Researcher: The binder covers a patch of the bacterial REDY-like protein HapK made of helix, loops and a little strand, with methionines and other nonpolar side chains flanked by charged ones.

The target sequence is: MPKFKMLVLSNAVDARDEEFNRWYDEVHLRDVFRVPGVTGAERYRMRSGKGWKYLAIYELECDDPAAVERELMARAGTDAMQMTDAFDMQSFYMGSAELITPFRAA

The starting design, an 84-residue minibinder, is: VDEKEEALQILLFLMRMLLKIVKKIKKNGKKTKKSKKLIKKLVKAIMKQYKKYKKASGDDEVDFDVDDPEFQKIIKLMKKLLNN

Predicted structure:
């Protein structure tokens, strides 16, 4: 099964970071995990601060990451994946990447 | 996912979020300062994505597979605002 990562870069609206992070951690990650093909998730706070404050990295095990993206976006904003109004809808990015070179320290 | 499909998926997501807010306002019977600000931000984001979709599609008409009457109203309003 091919491995991909799906990346989401985002911001909280109007300094509502506490509300945004609570929703992300307590509600959203669970809803994303229900999307077929999603097998892991990590969240990060960006250190540079250029354009996006938060990064989510999802592990995908699927034949087609575009199908996972389509399913996620079809659920987003519905009862299956409720969104917070603390999520900045103007600035987010979502994309996927294929693993091409695994490299580990020996 | 190509540029046209990506723009469409984001646009549909943003429209669902706006529809949710509109339905909440109708239930409460009042707009608040907070909900007015959020609506303004969402409309701006929707207009941006609609322009991207039209550019990527070569001005093809958008055919949303959604039967919600409120959603269709938002589509019509958005098209009118962009054409004027």
């Amino acid at each position: 099964m091919p491995k991909f990562k799906m990346l989401v870069l985002s911001n909280a609206v109007d300094a509502r970071d506490e509300e945004f992070n609570r929703w992300y951690d307590e509600v959203h990650l669970r809803d994303v995990f229900r999307v077929p093909g999603v097998t892991g998730a990590e969240r990060y706070r960006m250190r540079s601060g250029k354009g996006w404050k938060y990064l989510a990295i999802y592990e995908l095990e699927c034949d087609d990451p575009a199908a996972v993206e389509r399913e996620l976006m079809a659920r987003a904003g519905t009862d299956a994946m409720q969104m917070t109004d603390a999520f900045d809808m103007q600035s987010f990015y979502m994309g996927s990447a294929e693993l091409i070179t695994p490299f580990r320290a020996a | 996912v190509d540029e046209k499909e990506e723009a469409l998926q984001i646009l549909l997501f943003l429209m669902r979020m706006l529809l949710k807010i509109v339905k909440k306002i109708k239930k409460n019977g009042k707009k608040t300062k907070k909900s007015k600000k959020l609506i303004k931000k969402l409309v701006k984001a929707i207009m941006k994505q609609y322009k991207k979709y039209k550019k990527a599609s070569g001005d093809d008409e958008v055919d949303f597979d959604v039967d919600d009457p409120e959603f269709q109203k938002i589509i019509k309003l958005m098209k009118k605002l962009l054409n004027n």

How do they meet?

Modeller: All the structures and outcomes here are computed, and none is measured. On the binder's first helix, F13 lies against target M73, A76, M83, M89 and F92, with binder L14 and M17 alongside, while binder R16 hydrogen bonds to the target backbone. The second helix reaches target D14, D85, M89 and Q90.

Researcher: The first round combines V1K, L38Y and L42F. What happens?

Modeller: It is a predicted loss, so the starting design remains the current lead. Binder V1, at the chain's tip, touches target A66, while L38 and L42 in the second helix rest on target D85 and M89. The variant has no reliable placement on the target. The aromatic rings may be too bulky, but the three changes cannot be judged separately.

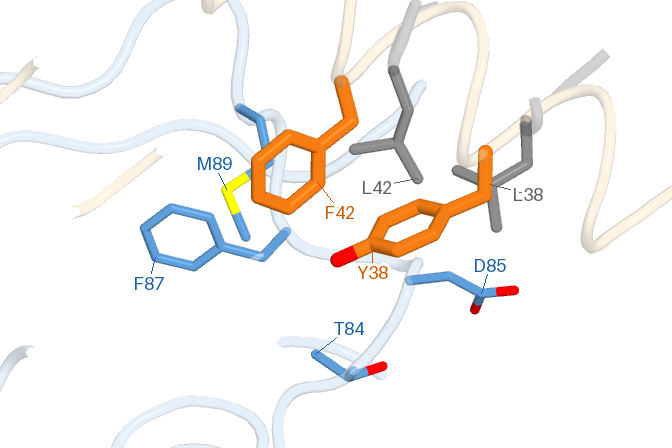
Binder L38Y and L42F near target D85, F87 and M89, with old side chains gray, new ones orange and target residues blue. Here and below, any dashes link polar atoms that lie close in one sampled model; the text goes by what most predictions agree on, which may be fewer bonds.

Researcher: What about F13Y, L14I and A45K?

Modeller: They come out far behind in the prediction, with no dependable binding pose. F13Y brings a hydroxyl into the nonpolar patch, L14I puts a branch near the backbone where leucine meets target M89, and A45K replaces a methyl group against target Q90 with a long charged chain. Any of these could spoil the fit.

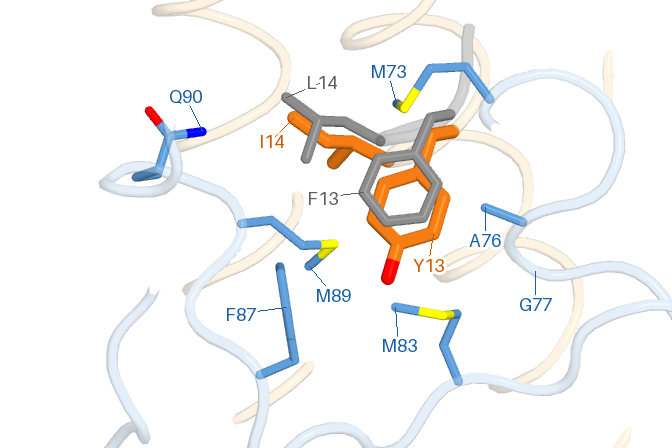
Binder F13Y and L14I with target M73, A76, M83 and M89.

Researcher: And K34R, in the second helix?

Modeller: That is a predicted gain and becomes the current lead. The lysine sits near the like charge of target R16 with no salt bridge to offset it. Arginine has the same neighbour but pairs with target E19 and D85, probably because its broad guanidinium group can engage both acids.

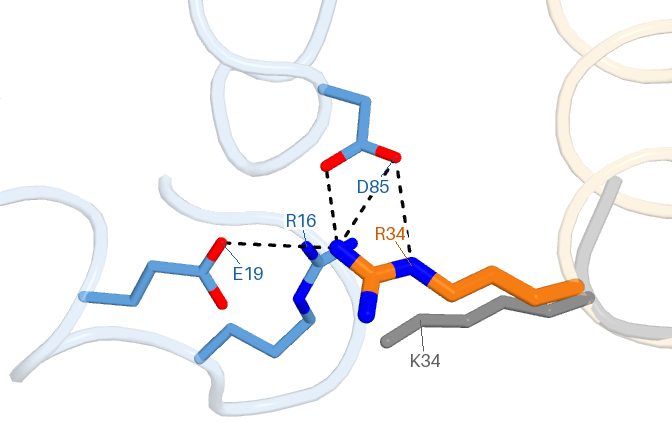
Binder K34R with target R16, E19 and D85.

Researcher: How does E6M do in the first helix?

Modeller: It is predicted to be neutral and is not kept. The glutamate only grazes target M94, whereas methionine lies against both M94 and E69. The added contact brings no clear benefit here.

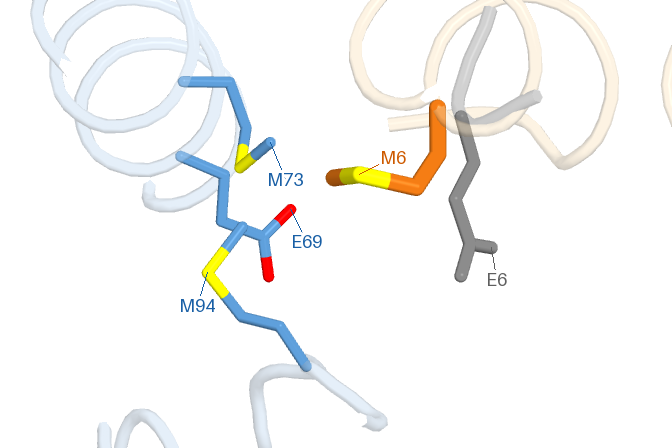
Binder E6M with target E69, M73 and M94.

Researcher: What does K41R do?

Modeller: It comes out ahead in the prediction and joins K34R in the current lead. Lysine at this second-helix position forms a salt bridge with target D14 and touches Q90. Arginine does both and also leans on target V13, so the benefit plausibly comes from covering more surface while preserving the charge pair.

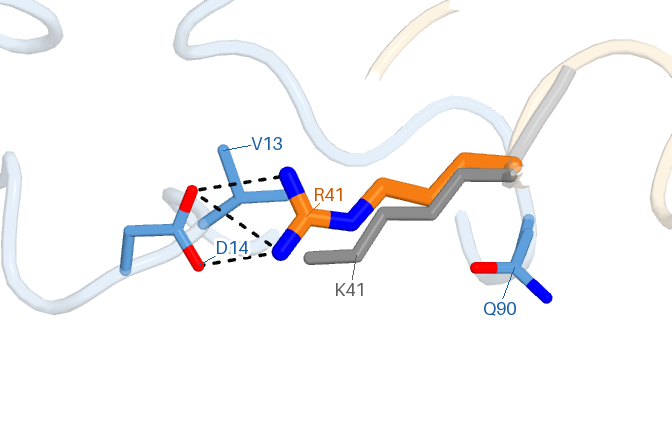
Binder K41R with target V13, D14 and Q90.

Researcher: Next are E5R, L14R and R16L, all in the first helix.

Modeller: The result is a large predicted loss, and the binder's position becomes uncertain. E5R turns the salt-bridge partner of target R70 into a like charge. L14R puts a charge against target M89, and R16L removes the group that hydrogen bonds to the backbone of target M73 and A76. Each is a plausible culprit.

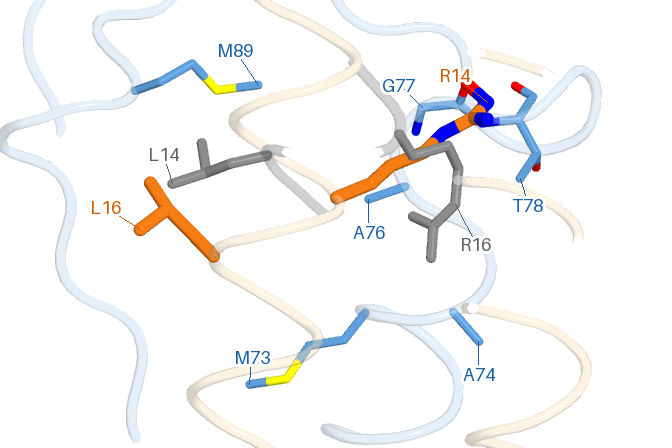
Binder L14R and R16L with target M73, A76 and M89.

Researcher: What if the only change is L14Q?

Modeller: It is predicted to be deleterious. Leucine nestles against target M89, while glutamine instead hydrogen bonds to that residue's backbone, and binder R41 loses touch with target V13. The polar bond seems a poor exchange for the nonpolar contact.

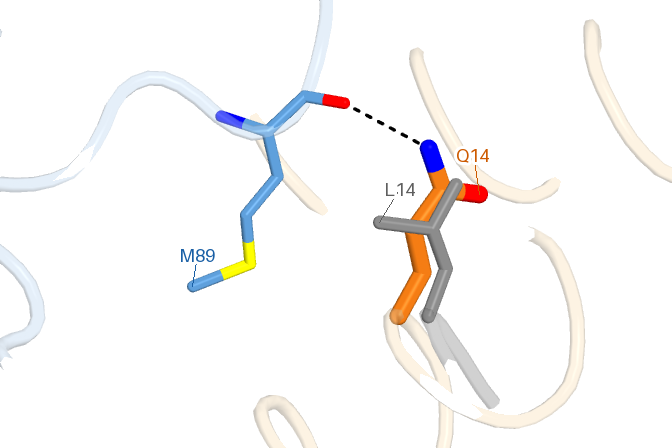
Binder L14Q with target M89.

Researcher: How about R16I with L42F and K44T?

Modeller: That set falls far behind in the prediction, with no trustworthy pose. Isoleucine cannot supply binder R16's hydrogen bonds to the target backbone, phenylalanine adds bulk where L42 meets target M89, and threonine shortens K44, which only brushes target Q90. I suspect the first two more, but nothing here isolates them.

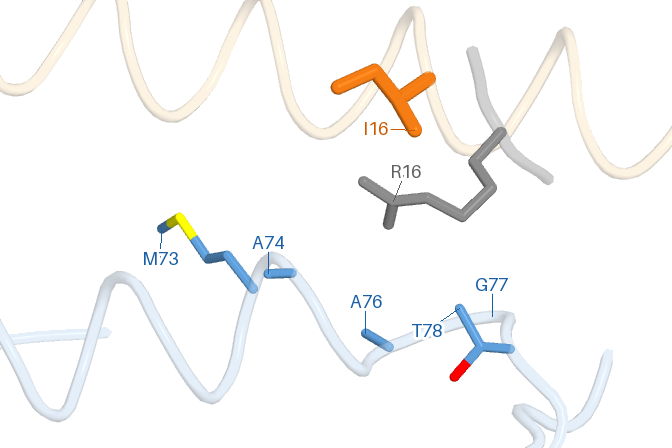
Binder R16I with target M73, A76, G77 and T78.

Researcher: And M17L in the first helix?

Modeller: It gives a large predicted loss and is set aside. Methionine spans target M83 and M89, but leucine here touches only M89. In this design, the shorter, branched side chain apparently cannot reach as the flexible one does.

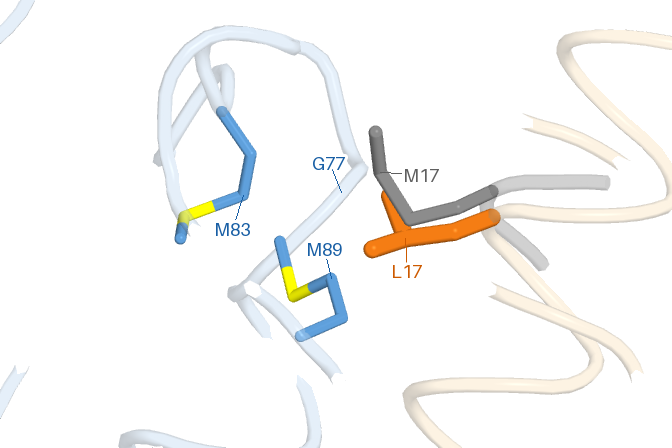
Binder M17L with target G77, M83 and M89.

Researcher: What happens with R16V alone?

Modeller: It is predicted to be strongly deleterious, leaving no convincing placement. Arginine can donate hydrogen bonds to the backbone carbonyls of target M73 and A76, where a helix gives way to a loop. Valine has neither the reach nor the donors, and it suits a helix less well. Losing those bonds may also account for part of the damage in the rounds containing R16L and R16I.

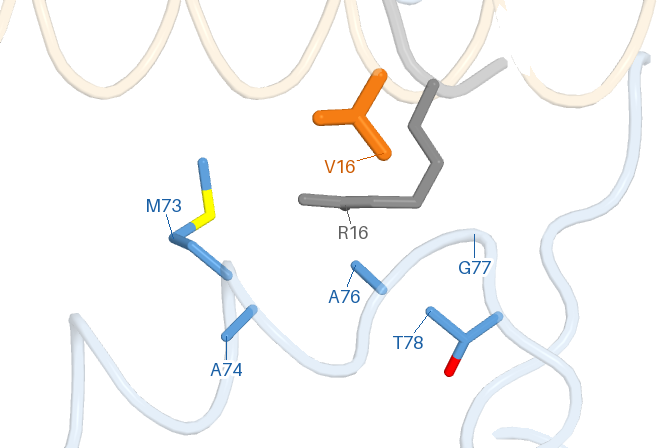
Binder R16V with target M73, A76, G77 and T78.

Researcher: Then there is A45N, in the second helix.

Modeller: It comes out behind in the prediction. Asparagine keeps alanine's contact with target Q90 and adds a hydrogen bond to the backbone of M89, and binder L14 now reaches target F92. However, binder R41 leaves target V13 and D14 to pair with D88. That rearrangement may cost more than the new contacts return.

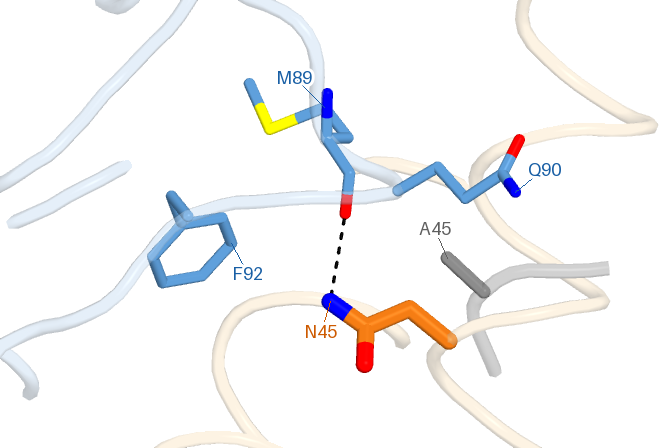
Binder A45N with target M89, Q90 and F92.

Researcher: What do Q9L, M17L and L38N do together?

Modeller: They bring a predicted gain, and all three enter the current lead. Binder L9 lies on target R70 and M73 as glutamine does, with a more nonpolar surface. N38 stays against target D85, a more natural neighbour for an amide than for leucine. L17 now touches both target M83 and M89.

Elsewhere, binder V1 gains a backbone hydrogen bond to target E69 and binder R16 touches target T78, though binder R41 comes near the like charge of target R16. The binder may be seated a little differently, which could explain why M17L is tolerated in this company. No single change can take the credit.

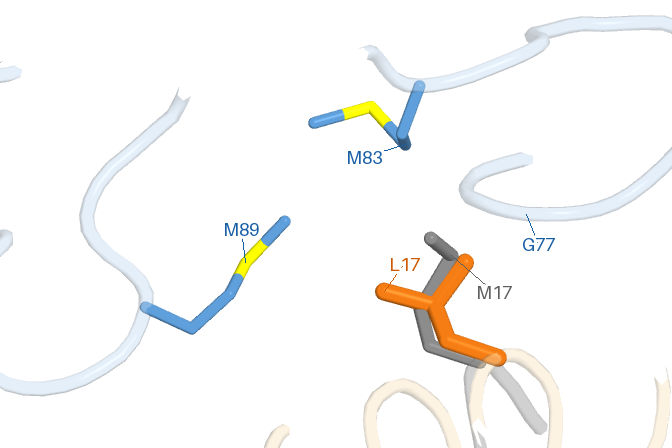
Binder M17L with target G77, M83 and M89.

Researcher: How does L14Q fare in this background?

Modeller: This time the predicted loss is large. Glutamine again trades leucine's nonpolar contact with target M89 for a hydrogen bond to its backbone. Binder N38 gains a hydrogen bond to target D85, but binder R16 loses target T78, and binder K48 loses its bond to the backbone of target Q90. Both backgrounds suggest that this position needs nonpolar contact.

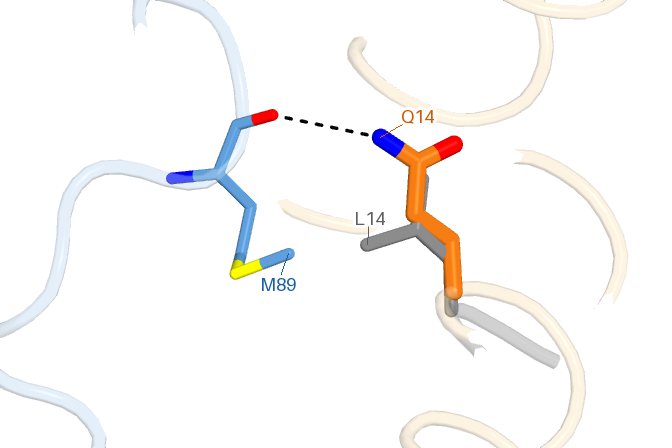
Binder L14Q with target M89.

Researcher: What about I25V, further along the first helix?

Modeller: The prediction is essentially unchanged, so the current lead stands. Neither side chain has a lasting contact with the target, and trimming a methyl group there seems to matter little.

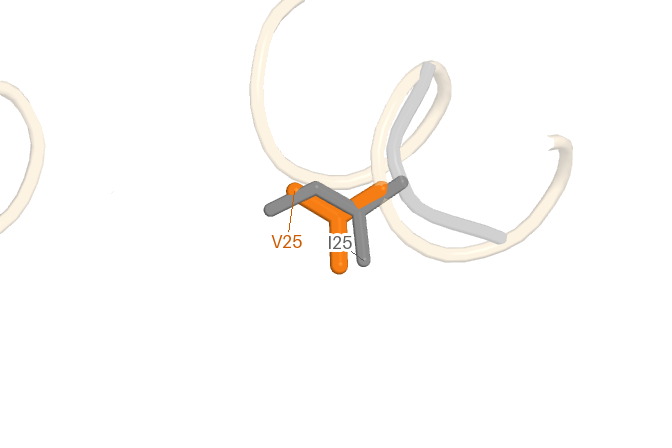
Binder I25V, with no target residue close enough to be drawn.

Researcher: And L9I, L17H and A45D?

Modeller: They are predicted to be highly deleterious, and no reliable pose emerges. L9I alters the shape presented to target R70 and M73. L17H sets a polar ring against target M83 and M89, and A45D puts a charge where alanine now fits against target M89 and Q90. The polar replacements look ill suited to the methionines, though the blame cannot be divided.

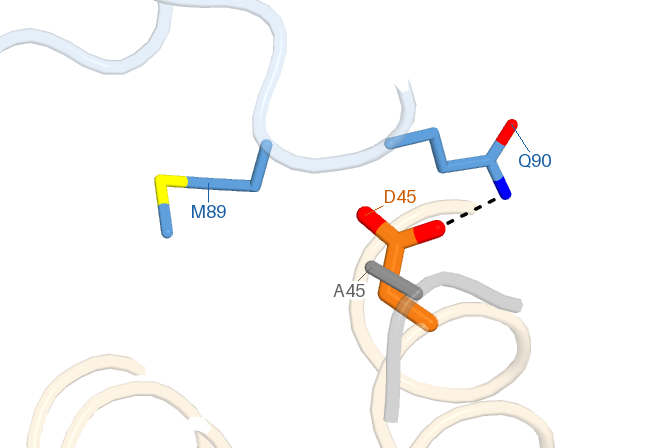
Binder A45D with target M89 and Q90.

Researcher: Does N84A, at the end of the binder, matter?

Modeller: It comes out level in the prediction and is left out. This loop position makes no consistent contact with the target as either asparagine or alanine.

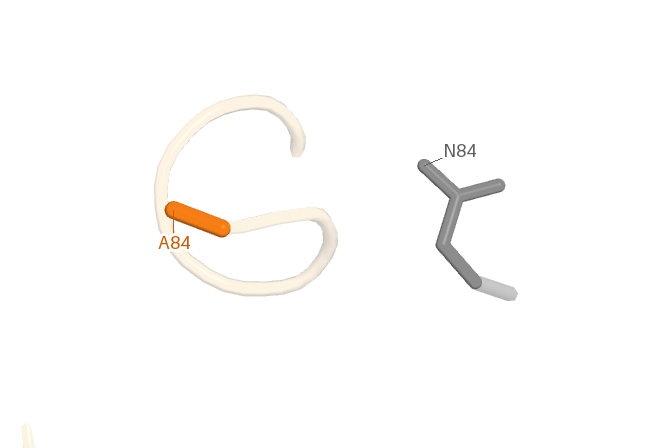
Binder N84A, with the old binder laid onto the new pose and no target residue close enough to be drawn.

Researcher: What comes of E6M with S35D and D60E?

Modeller: The combination is predicted to be beneficial and becomes the current lead. Methionine again replaces a glancing contact with target M94 by lying against E69 and M94, and binder N38 gains a hydrogen bond to target D85. Binder position 35, in the second helix, and position 60, in a loop, have no sustained target contact before or after. Since E6M alone is neutral in an earlier background, the contacts do not settle what produces the gain.

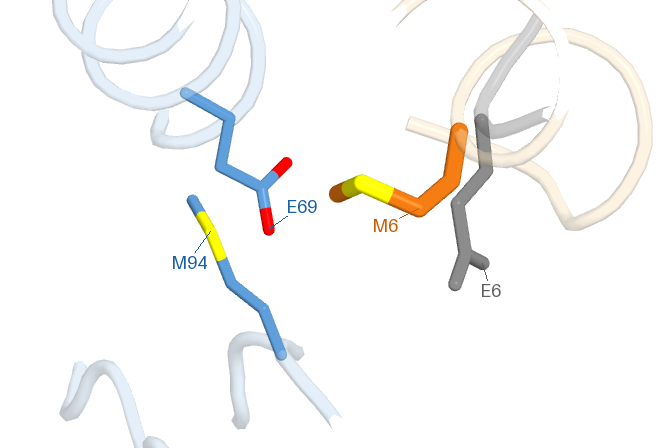
Binder E6M with target E69 and M94.

Researcher: What does D67K do?

Modeller: It is predicted to be neutral and is not adopted. The charge reverses, but in a binder loop where neither residue steadily engages the target.

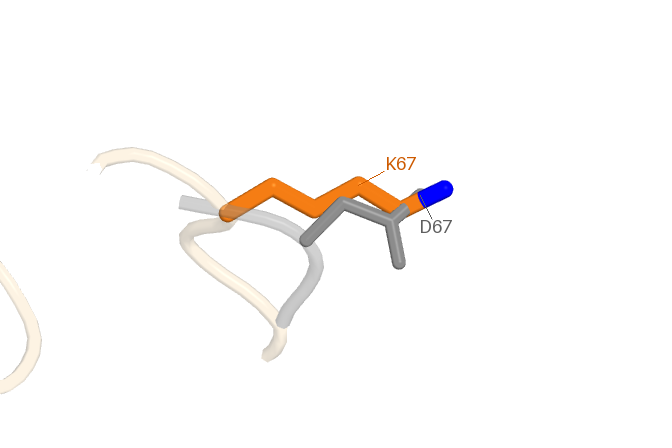
Binder D67K, with no target residue close enough to be drawn.

Researcher: Which design is best overall?

Modeller: The one carrying E6M, Q9L, M17L, K34R, S35D, L38N, K41R and D60E. It comes out far ahead of the start in the prediction, with a confidently modelled interface.

Its sequence is: VDEKEMALLILLFLMRLLLKIVKKIKKNGKKTKRDKKNIKRLVKAIMKQYKKYKKASGDEEVDFDVDDPEFQKIIKLMKKLLNN

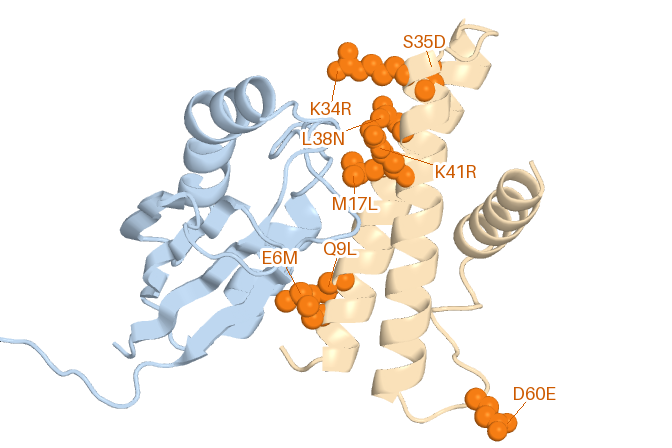
The whole final complex, with the target pale blue, the binder pale orange and side chains that differ from the start as orange spheres.

Researcher: So what does this target want from a binder?

Modeller: The predictions favor a nonpolar centre covering target M73, M83, M89 and F92, supplied by binder L9, I10, F13, L14, L17 and L42, with a small alanine at 45. Binder position 17 appears to need contact with both M83 and M89, and whether leucine manages that depends on the rest of the design. They also favor arginine at binder position 16, bonded to the backbone of target M73 and A76.

Around the rim, they favor arginine at binder position 34 for target E19 and D85, and at 41 for target D14 and V13. The best design also pairs binder E5 with target R70, K37 with target D14 and N38 with target D85, though those pairings are not tested singly.

The predictions argue against replacing binder R16 with a short nonpolar side chain, and against polar replacements at binder positions 14 and 45, even ones that add a hydrogen bond. Extra bulk at binder position 42 is suspect, but appears only alongside other changes. Single changes away from the interface make little predicted difference.